User: The target is a bacterial Roadblock/LAMTOR2 domain-containing protein, possibly just one domain of it: MLQAITKILNNLRSVDGVQACVVVDRDGLLIAKEESTEMNNAEELASLFARAIHSFERSTKTGLKGENIQQLIIERQGDEKLIMSVSSLFILAVMARSNINLGLLRIEMKETIRLLTPLLES

The starting design is a 67-residue minibinder: NRISLPDALAALVEQHDADPDNVEELKRAVRAVARRHGHKTTVIVDFPKADPDAEDGPNKIRIDADP

Backbone model:
């Protein structure tokens, strides 16, 4: 069965340097994924991504008074990057090689969120 | 011998949830993870601008931690 969500994610996955794309609802349930190679733990990752966003939002609300996170980026030198963009409805997470064009990726992720939003609304 | 980035994120969440006080606890968690894994670790958190009229006001937190 072809899903419109899967098609949109596959376009994002095709960006040079992207290794995997995951869409997670705000409660940590996996909605969709696209990957270059197998990802055997996508449900665990979905749960982790949602927990991370909620954990860091607690910190920013305490210290920075009520702000929600728009994006979380984690990277290690010479390794891959994890980029999560947050909307009110879902989290879009991308795992990418360390040499990815982050500016381009952020533009493509913003477009992906724009396309996914009407599909994940009621 | 390297730890996957998801495992590093899990360690950060575990460390931070133990004392989710404020940004200073998050900075300590990032430093602890960088030291434990032997790699420079960077965490960037973006949030909506507090002042929509500010052009480049503080709307992100960047934490760079060396091992």
């Amino acid at each position: 069965m072809l899903q419109a969500i899967t098609k949109i994610l596959n376009n994002l996955r095709s960006v040079d340097g992207v290794q995997a794309c995951v869409v997670v609802d705000r409660d940590g349930l996996l909605i969709a994924k696209e990957e270059s190679t197998e990802m055997n733990n996508a449900e665990e990752l979905a749960s982790l991504f949602a927990r991370a966003i909620h954990s860091f939002e607690r910190s920013t609300k305490t210290g920075l008074k009520g702000e929600n996170i728009q994006q979380l980026i984690i990277e290690r030198q010479g390794d891959e990057k994890l980029i999560m963009s947050v909307s009110s409805l879902f989290i879009l997470a991308v795992m990418a090689r360390s040499n990815i064009n982050l500016g381009l990726l952020r533009i493509e992720m913003k477009e992906t969120i724009r396309l996914l939003t009407p599909l994940l609304e009621s | 011998n390297r730890i996957s980035l998801p495992d590093a994120l899990a360690a950060l969440v575990e460390q931070h949830d133990a004392d989710p006080d404020n940004v200073e606890e998050l900075k300590r968690a990032v430093r602890a993870v960088a030291r434990r894994h032997g790699h420079k670790t960077t965490v960037i958190v973006d949030f909506p601008k507090a002042d929509p009229d500010a052009e480049d006001g503080p709307n992100k937190i960047r934490i760079d931690a060396d091992p």

Where do they meet?

Reply: The binder's first helix lies across a largely hydrophobic target surface that includes L45, L48, F49, A52, F56 and I74. Beside it, binder residues K40 to D46 pair through backbone hydrogen bonds with the target's Q70 to Q77, extending its sheet. All structures and effects on binding described here come from computation, not from experiment.

User: What happens in the first step, with L9P and L12I in the binder's first helix?

Reply: The pair is predicted to be tolerated, with no gain, so the start remains the running best. Binder L9 touches target L48, F49, A52 and I74, and binder L12 touches target F56; neither new residue holds a steady contact. The pose shifts, loosening ties to target R76 and E80 while the binder's second helix meets target L45, F49 and I69, which may compensate.

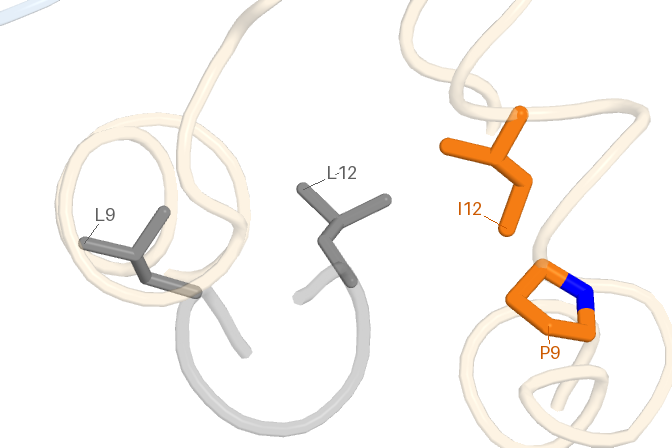
L9P and L12I, with the old binder overlaid on the new pose, old side chains gray and new ones orange; target residues, blue in close-ups, are too distant to appear. Each close-up shows one of several predicted models, with close polar atoms joined by dashes; a bond that most other predictions lack is treated as absent in the text.

User: What about A8L, in the same helix?

Reply: This replacement is expected to enhance affinity and joins the running best. Alanine has no stable target partner, whereas leucine reaches target R76, probably resting against the arginine's hydrocarbon stem. Elsewhere the binder adds contacts with target L82, Q77 and T60 and drops one with Q70.

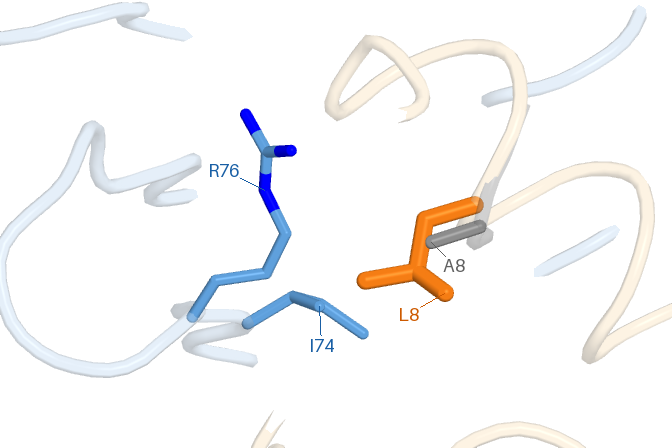
A8L beside target I74 and R76.

User: And L8D together with A10S?

Reply: The prediction is that they are damaging, so L8 and A10 stay. Binder D8 forms a salt bridge with target R76, and S10 touches target L48 as alanine does, but binder L9 loses target I74 and L82. A charge pair may be a poor substitute for leucine's packing, though serine also favors helices less than alanine, and neither replacement can be blamed alone.

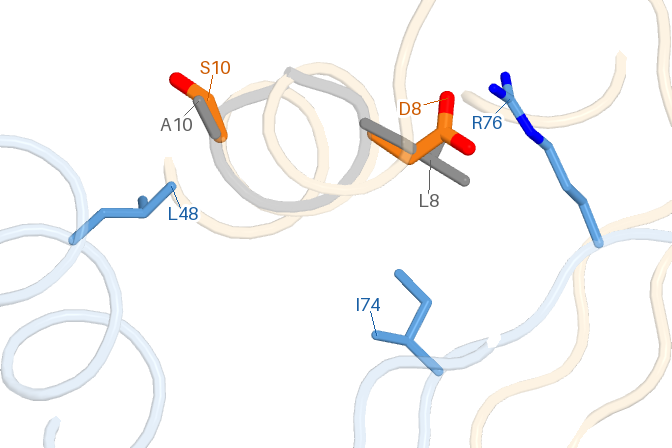
L8D and A10S with target L48, I74 and R76.

User: How does H39V fare, in the loop before the binder's first strand?

Reply: It is predicted to be advantageous and is carried forward. Histidine and valine both lie against target R76, and binder L9 loses contact with target F56 and L82, so the contacts do not explain the gain.

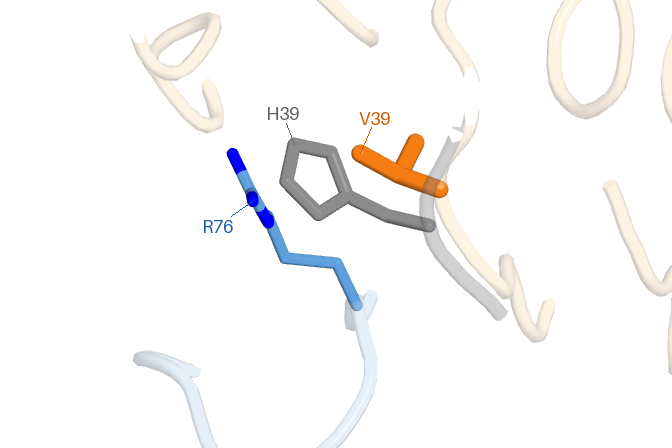
H39V next to target R76.

User: What does P20A do, in the loop between the binder's helices?

Reply: Expected affinity hardly moves, and the running best keeps proline. Alanine preserves the backbone hydrogen bond to target S59 but gives up the ring's contact with target R58, which suggests that this contact contributes little here.

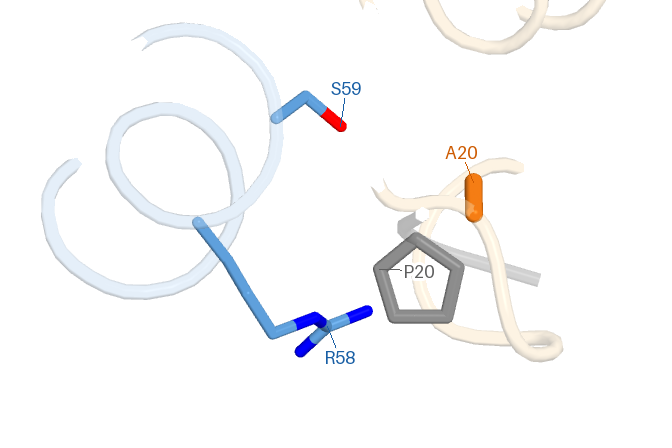
P20A near target R58 and S59.

User: And I44V, in the binder's first strand?

Reply: Valine is predicted to be tolerated, but is not adopted. Either residue bonds to target I73 through the backbone, and both are beta-branched and suit a strand, a likely reason for the tie. Binder L12 gains contact with target F56, while binder I61 parts from target L64.

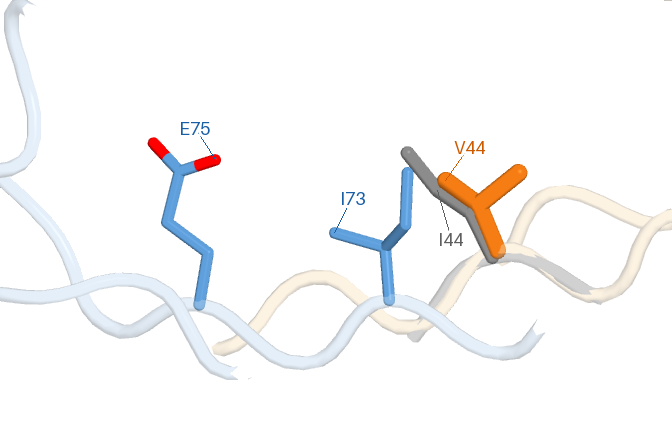
I44V alongside target I73 and E75.

User: What follows from F47N, in the loop after that strand?

Reply: No real change in affinity is expected, so F47 stays. Its ring lies among target T60, L64, E67, N68 and I69, whereas asparagine touches target E67 and Q70 and hydrogen-bonds to the backbone of N68. New backbone bonds also form with target R58 and S59, while binder D17 loses its bond to target S55. The polar gains may offset the losses.

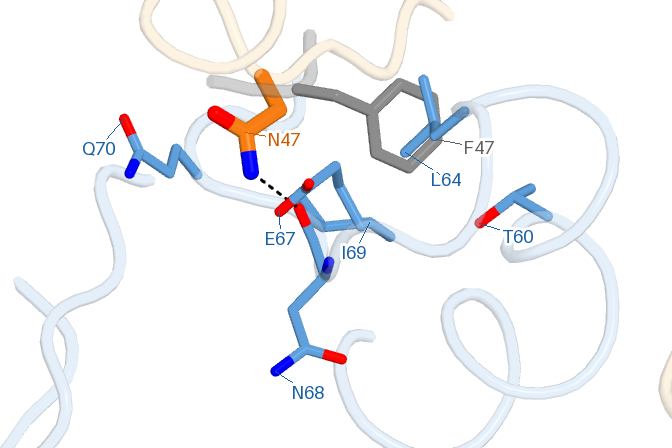
F47N amid target T60, L64, E67, N68, I69 and Q70.

User: Suppose the charge near the binder's N-terminus is reversed with R2E?

Reply: That step is predicted to be neutral and leaves the running best alone. Binder R2 sits against the like-charged target R76 but forms a salt bridge with target D79. Glutamate bridges to R76 instead, so one pairing replaces another, apparently for little net benefit.

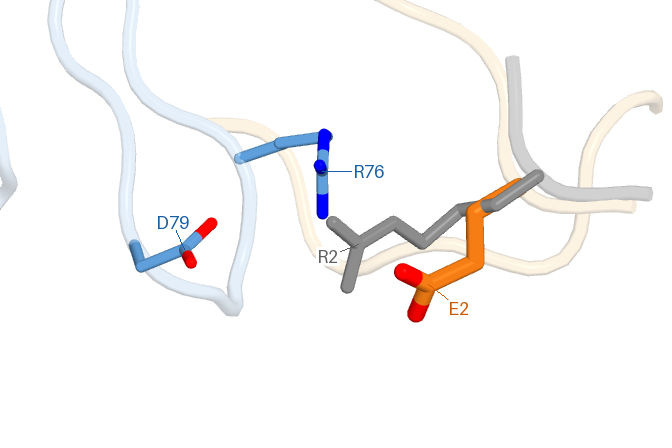
R2E with target R76 and D79.

User: What about A10L, back in the first helix?

Reply: Affinity is expected to stay about level, and alanine remains. Both side chains touch target L48, and the larger leucine finds no additional partner.

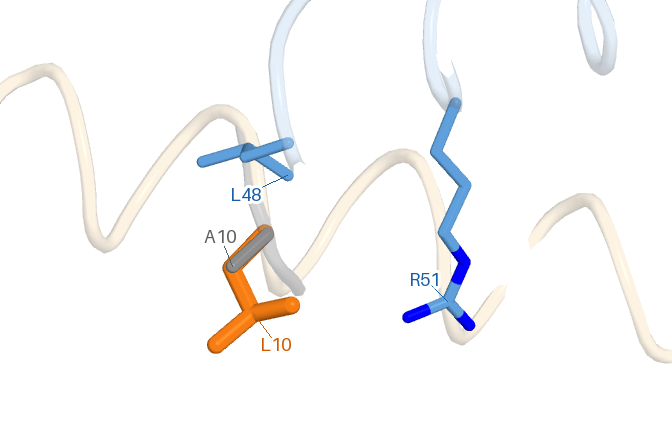
A10L facing target L48 and R51.

User: And H16I, further along that helix?

Reply: Isoleucine is expected to enhance affinity, giving a new running best. It keeps histidine's contacts with target S55 and F56 but loses the hydrogen bond to S59. Meanwhile binder L26 reaches target S59, and binder V43 reaches target F56. A nonpolar side chain plausibly suits that aromatic ring well enough to outweigh the lost bond.

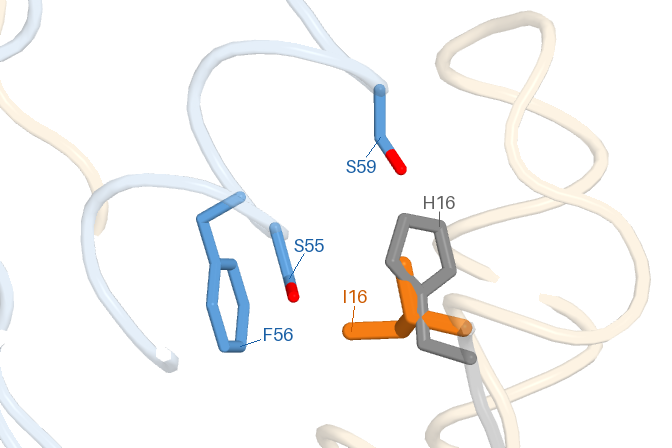
H16I with target S55, F56 and S59.

User: How does L5I do, near the beginning of the helix?

Reply: It is predicted to be tolerated without benefit, so leucine is retained. Binder L5 nestles among target I74, E80, K81 and L82. Isoleucine keeps E80 and L82 and trades the others for target E75 and R76, so this patch seems to accept either shape.

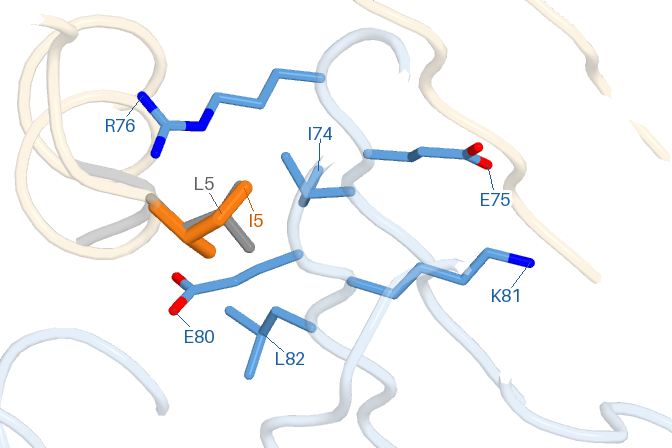
L5I among target I74, E75, R76, E80, K81 and L82.

User: What happens with R2P?

Reply: The predicted effect is negligible, and the running best is unchanged. In this design binder R2 only grazes target R76, and proline does the same.

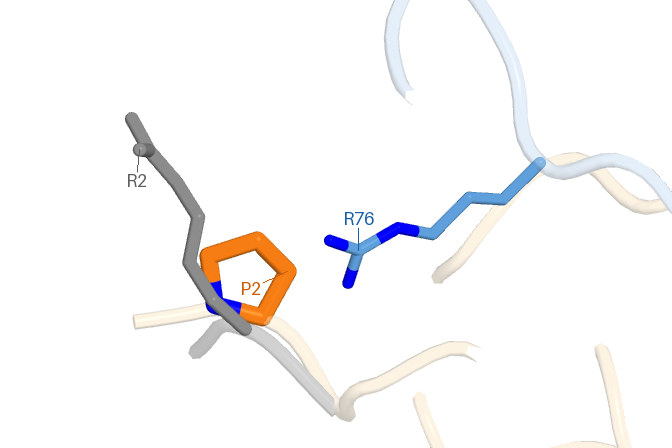
R2P near target R76.

User: And R2P combined with P20A?

Reply: Together they are predicted to be advantageous, and both enter the running best. Binder position 2 still only brushes target R76. Binder P20 makes glancing contact with target R58 and S59, whereas A20 forms a backbone hydrogen bond to R58, and binder I16 gains one too. Removing proline may let the loop settle closer. Still, each replacement alone comes out neutral, P20A in an earlier design, so the credit belongs to the pair.

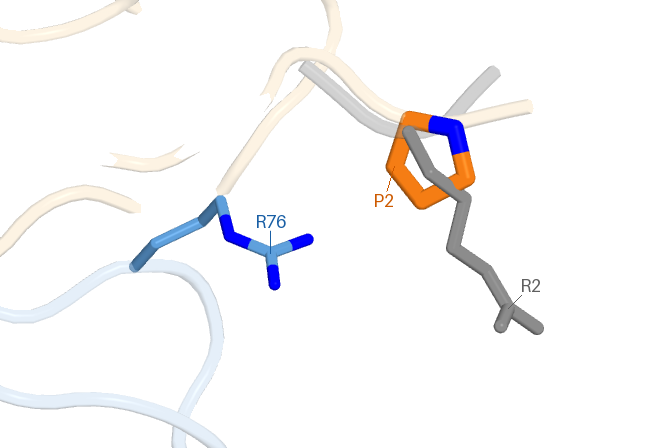
The R2P replacement of this pair, beside target R76.

User: What does I16F do in the first helix?

Reply: It is expected to reduce affinity, so I16 is kept. Phenylalanine still touches target F56 but loses target S55 and the backbone bond to R58. Binder V23 also loses its backbone pairing with target S59, and binder L8 leaves target R76, although other contacts with target S59 and F56 appear. The ring may be too bulky for the helix to sit as before.

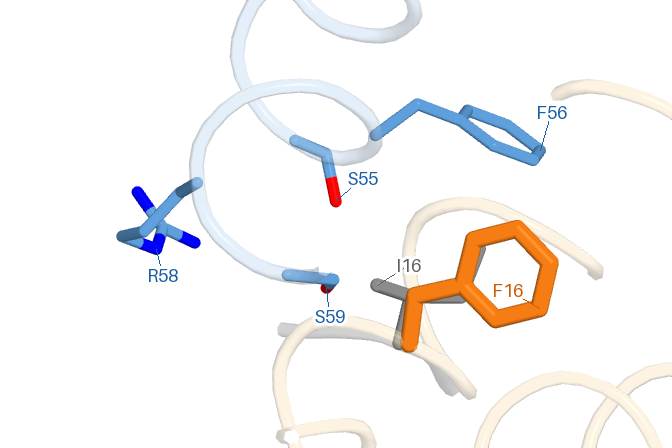
I16F with target S55, F56, R58 and S59.

User: How about V13A in that helix, plus K40Y just before the first strand?

Reply: This step is predicted to be tolerated, though neither replacement is carried forward. Binder A13 keeps valine's contact with target A52 but not R51, and binder L9 picks up target M84. Tyrosine, like lysine, lies against target Q77 and pairs with its backbone, an interaction that seems to depend little on the side chain.

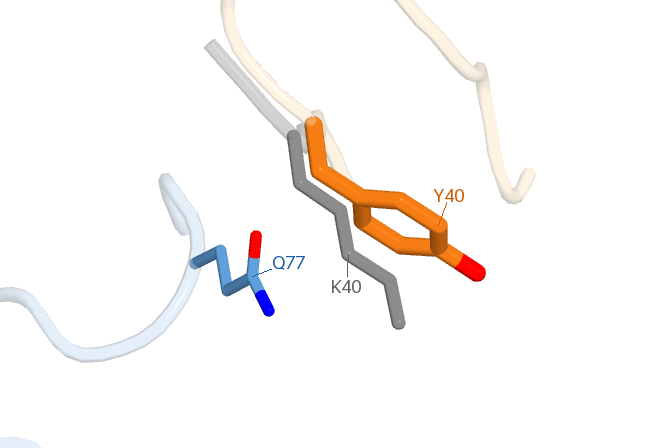
K40Y beside target Q77.

User: What does L5I do on the present running best?

Reply: Again, affinity is expected to be much the same, and L5 stays. Isoleucine makes the same exchange of target I74 and K81 for E75 and R76. Binder P2 now rests against target R76, with no evident benefit.

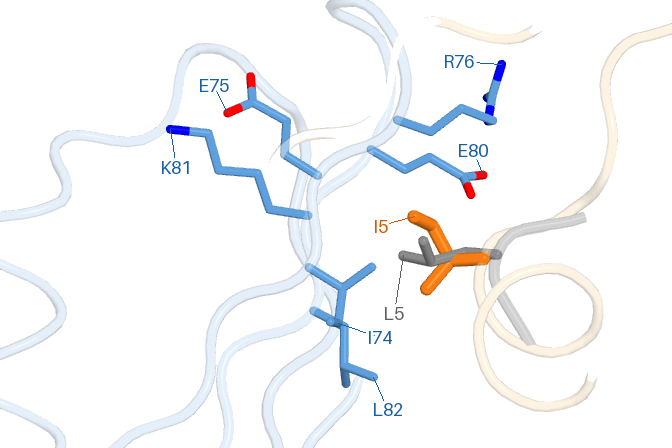
L5I in this background, with target I74, E75, R76, E80, K81 and L82.

User: And D46E, in the binder's first strand?

Reply: The longer acid is predicted to be neutral, so aspartate remains. Both residues pair with the backbone of target Q70 and Q71 and form a salt bridge with target R106, which probably explains the similarity. Packing against target Q71 and binder P52's bond to R106 disappear, but contacts with target E75 and F56 form, and binder K60 no longer sits near R106's like charge.

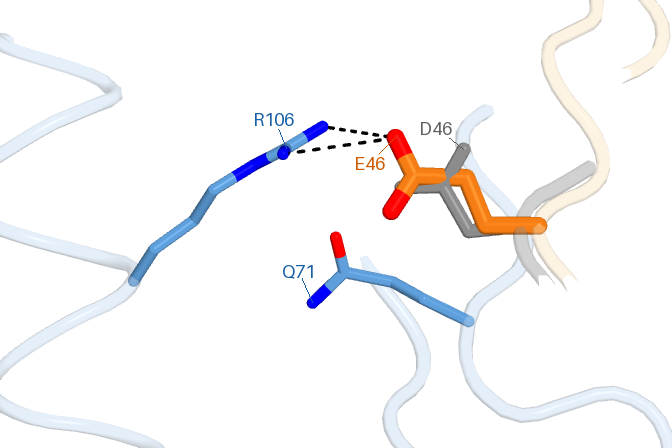
D46E with target Q71 and R106.

User: Which design is best overall?

Reply: The one carrying R2P, A8L, H16I, P20A and H39V: NPISLPDLLAALVEQIDADADNVEELKRAVRAVARRHGVKTTVIVDFPKADPDAEDGPNKIRIDADP

Together these replacements are expected to enhance affinity greatly over the start, and the interface is modelled with confidence.

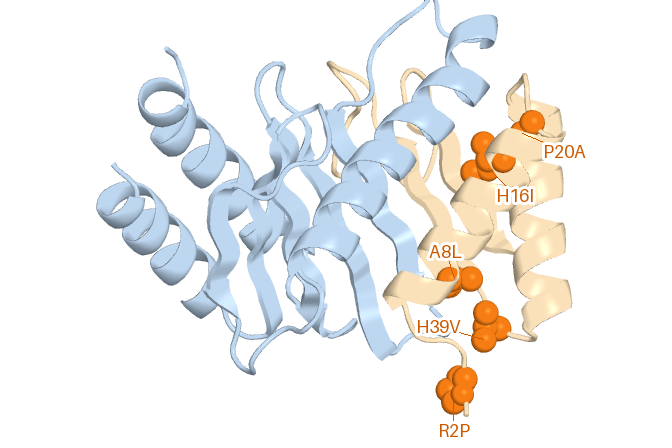
The whole final complex, with the target pale blue, the binder pale orange and the side chains that differ from the start as orange spheres.

User: So what does this target want from a binder?

Reply: The predictions favor a helix with a nonpolar face, next to a strand that extends the target's sheet. Binder L5, P6, L9, A10, L12 and V13 cover the patch around target L45, L48, F49, A52, I74 and L82, with some freedom in side-chain size. The clearest preferences are aliphatic: leucine at binder position 8 and valine at 39, both by target R76, and isoleucine at 16 against target S55 and F56.

Binder positions 40, 42, 44 and 46 supply the backbone pairing, with nonpolar V43 and V45 packing alongside and either acid at 46 meeting target R106. Binder D17, A20, D21 and V23 hold target R58 and S59 through salt bridges and backbone bonds, and alanine at 20 is favored in combination with proline at 2.

The predictions argue against phenylalanine at binder position 16, and against aspartate at 8 combined with serine at 10. They give no reason to chase salt bridges to target R76, since neither variant that adds one comes out ahead.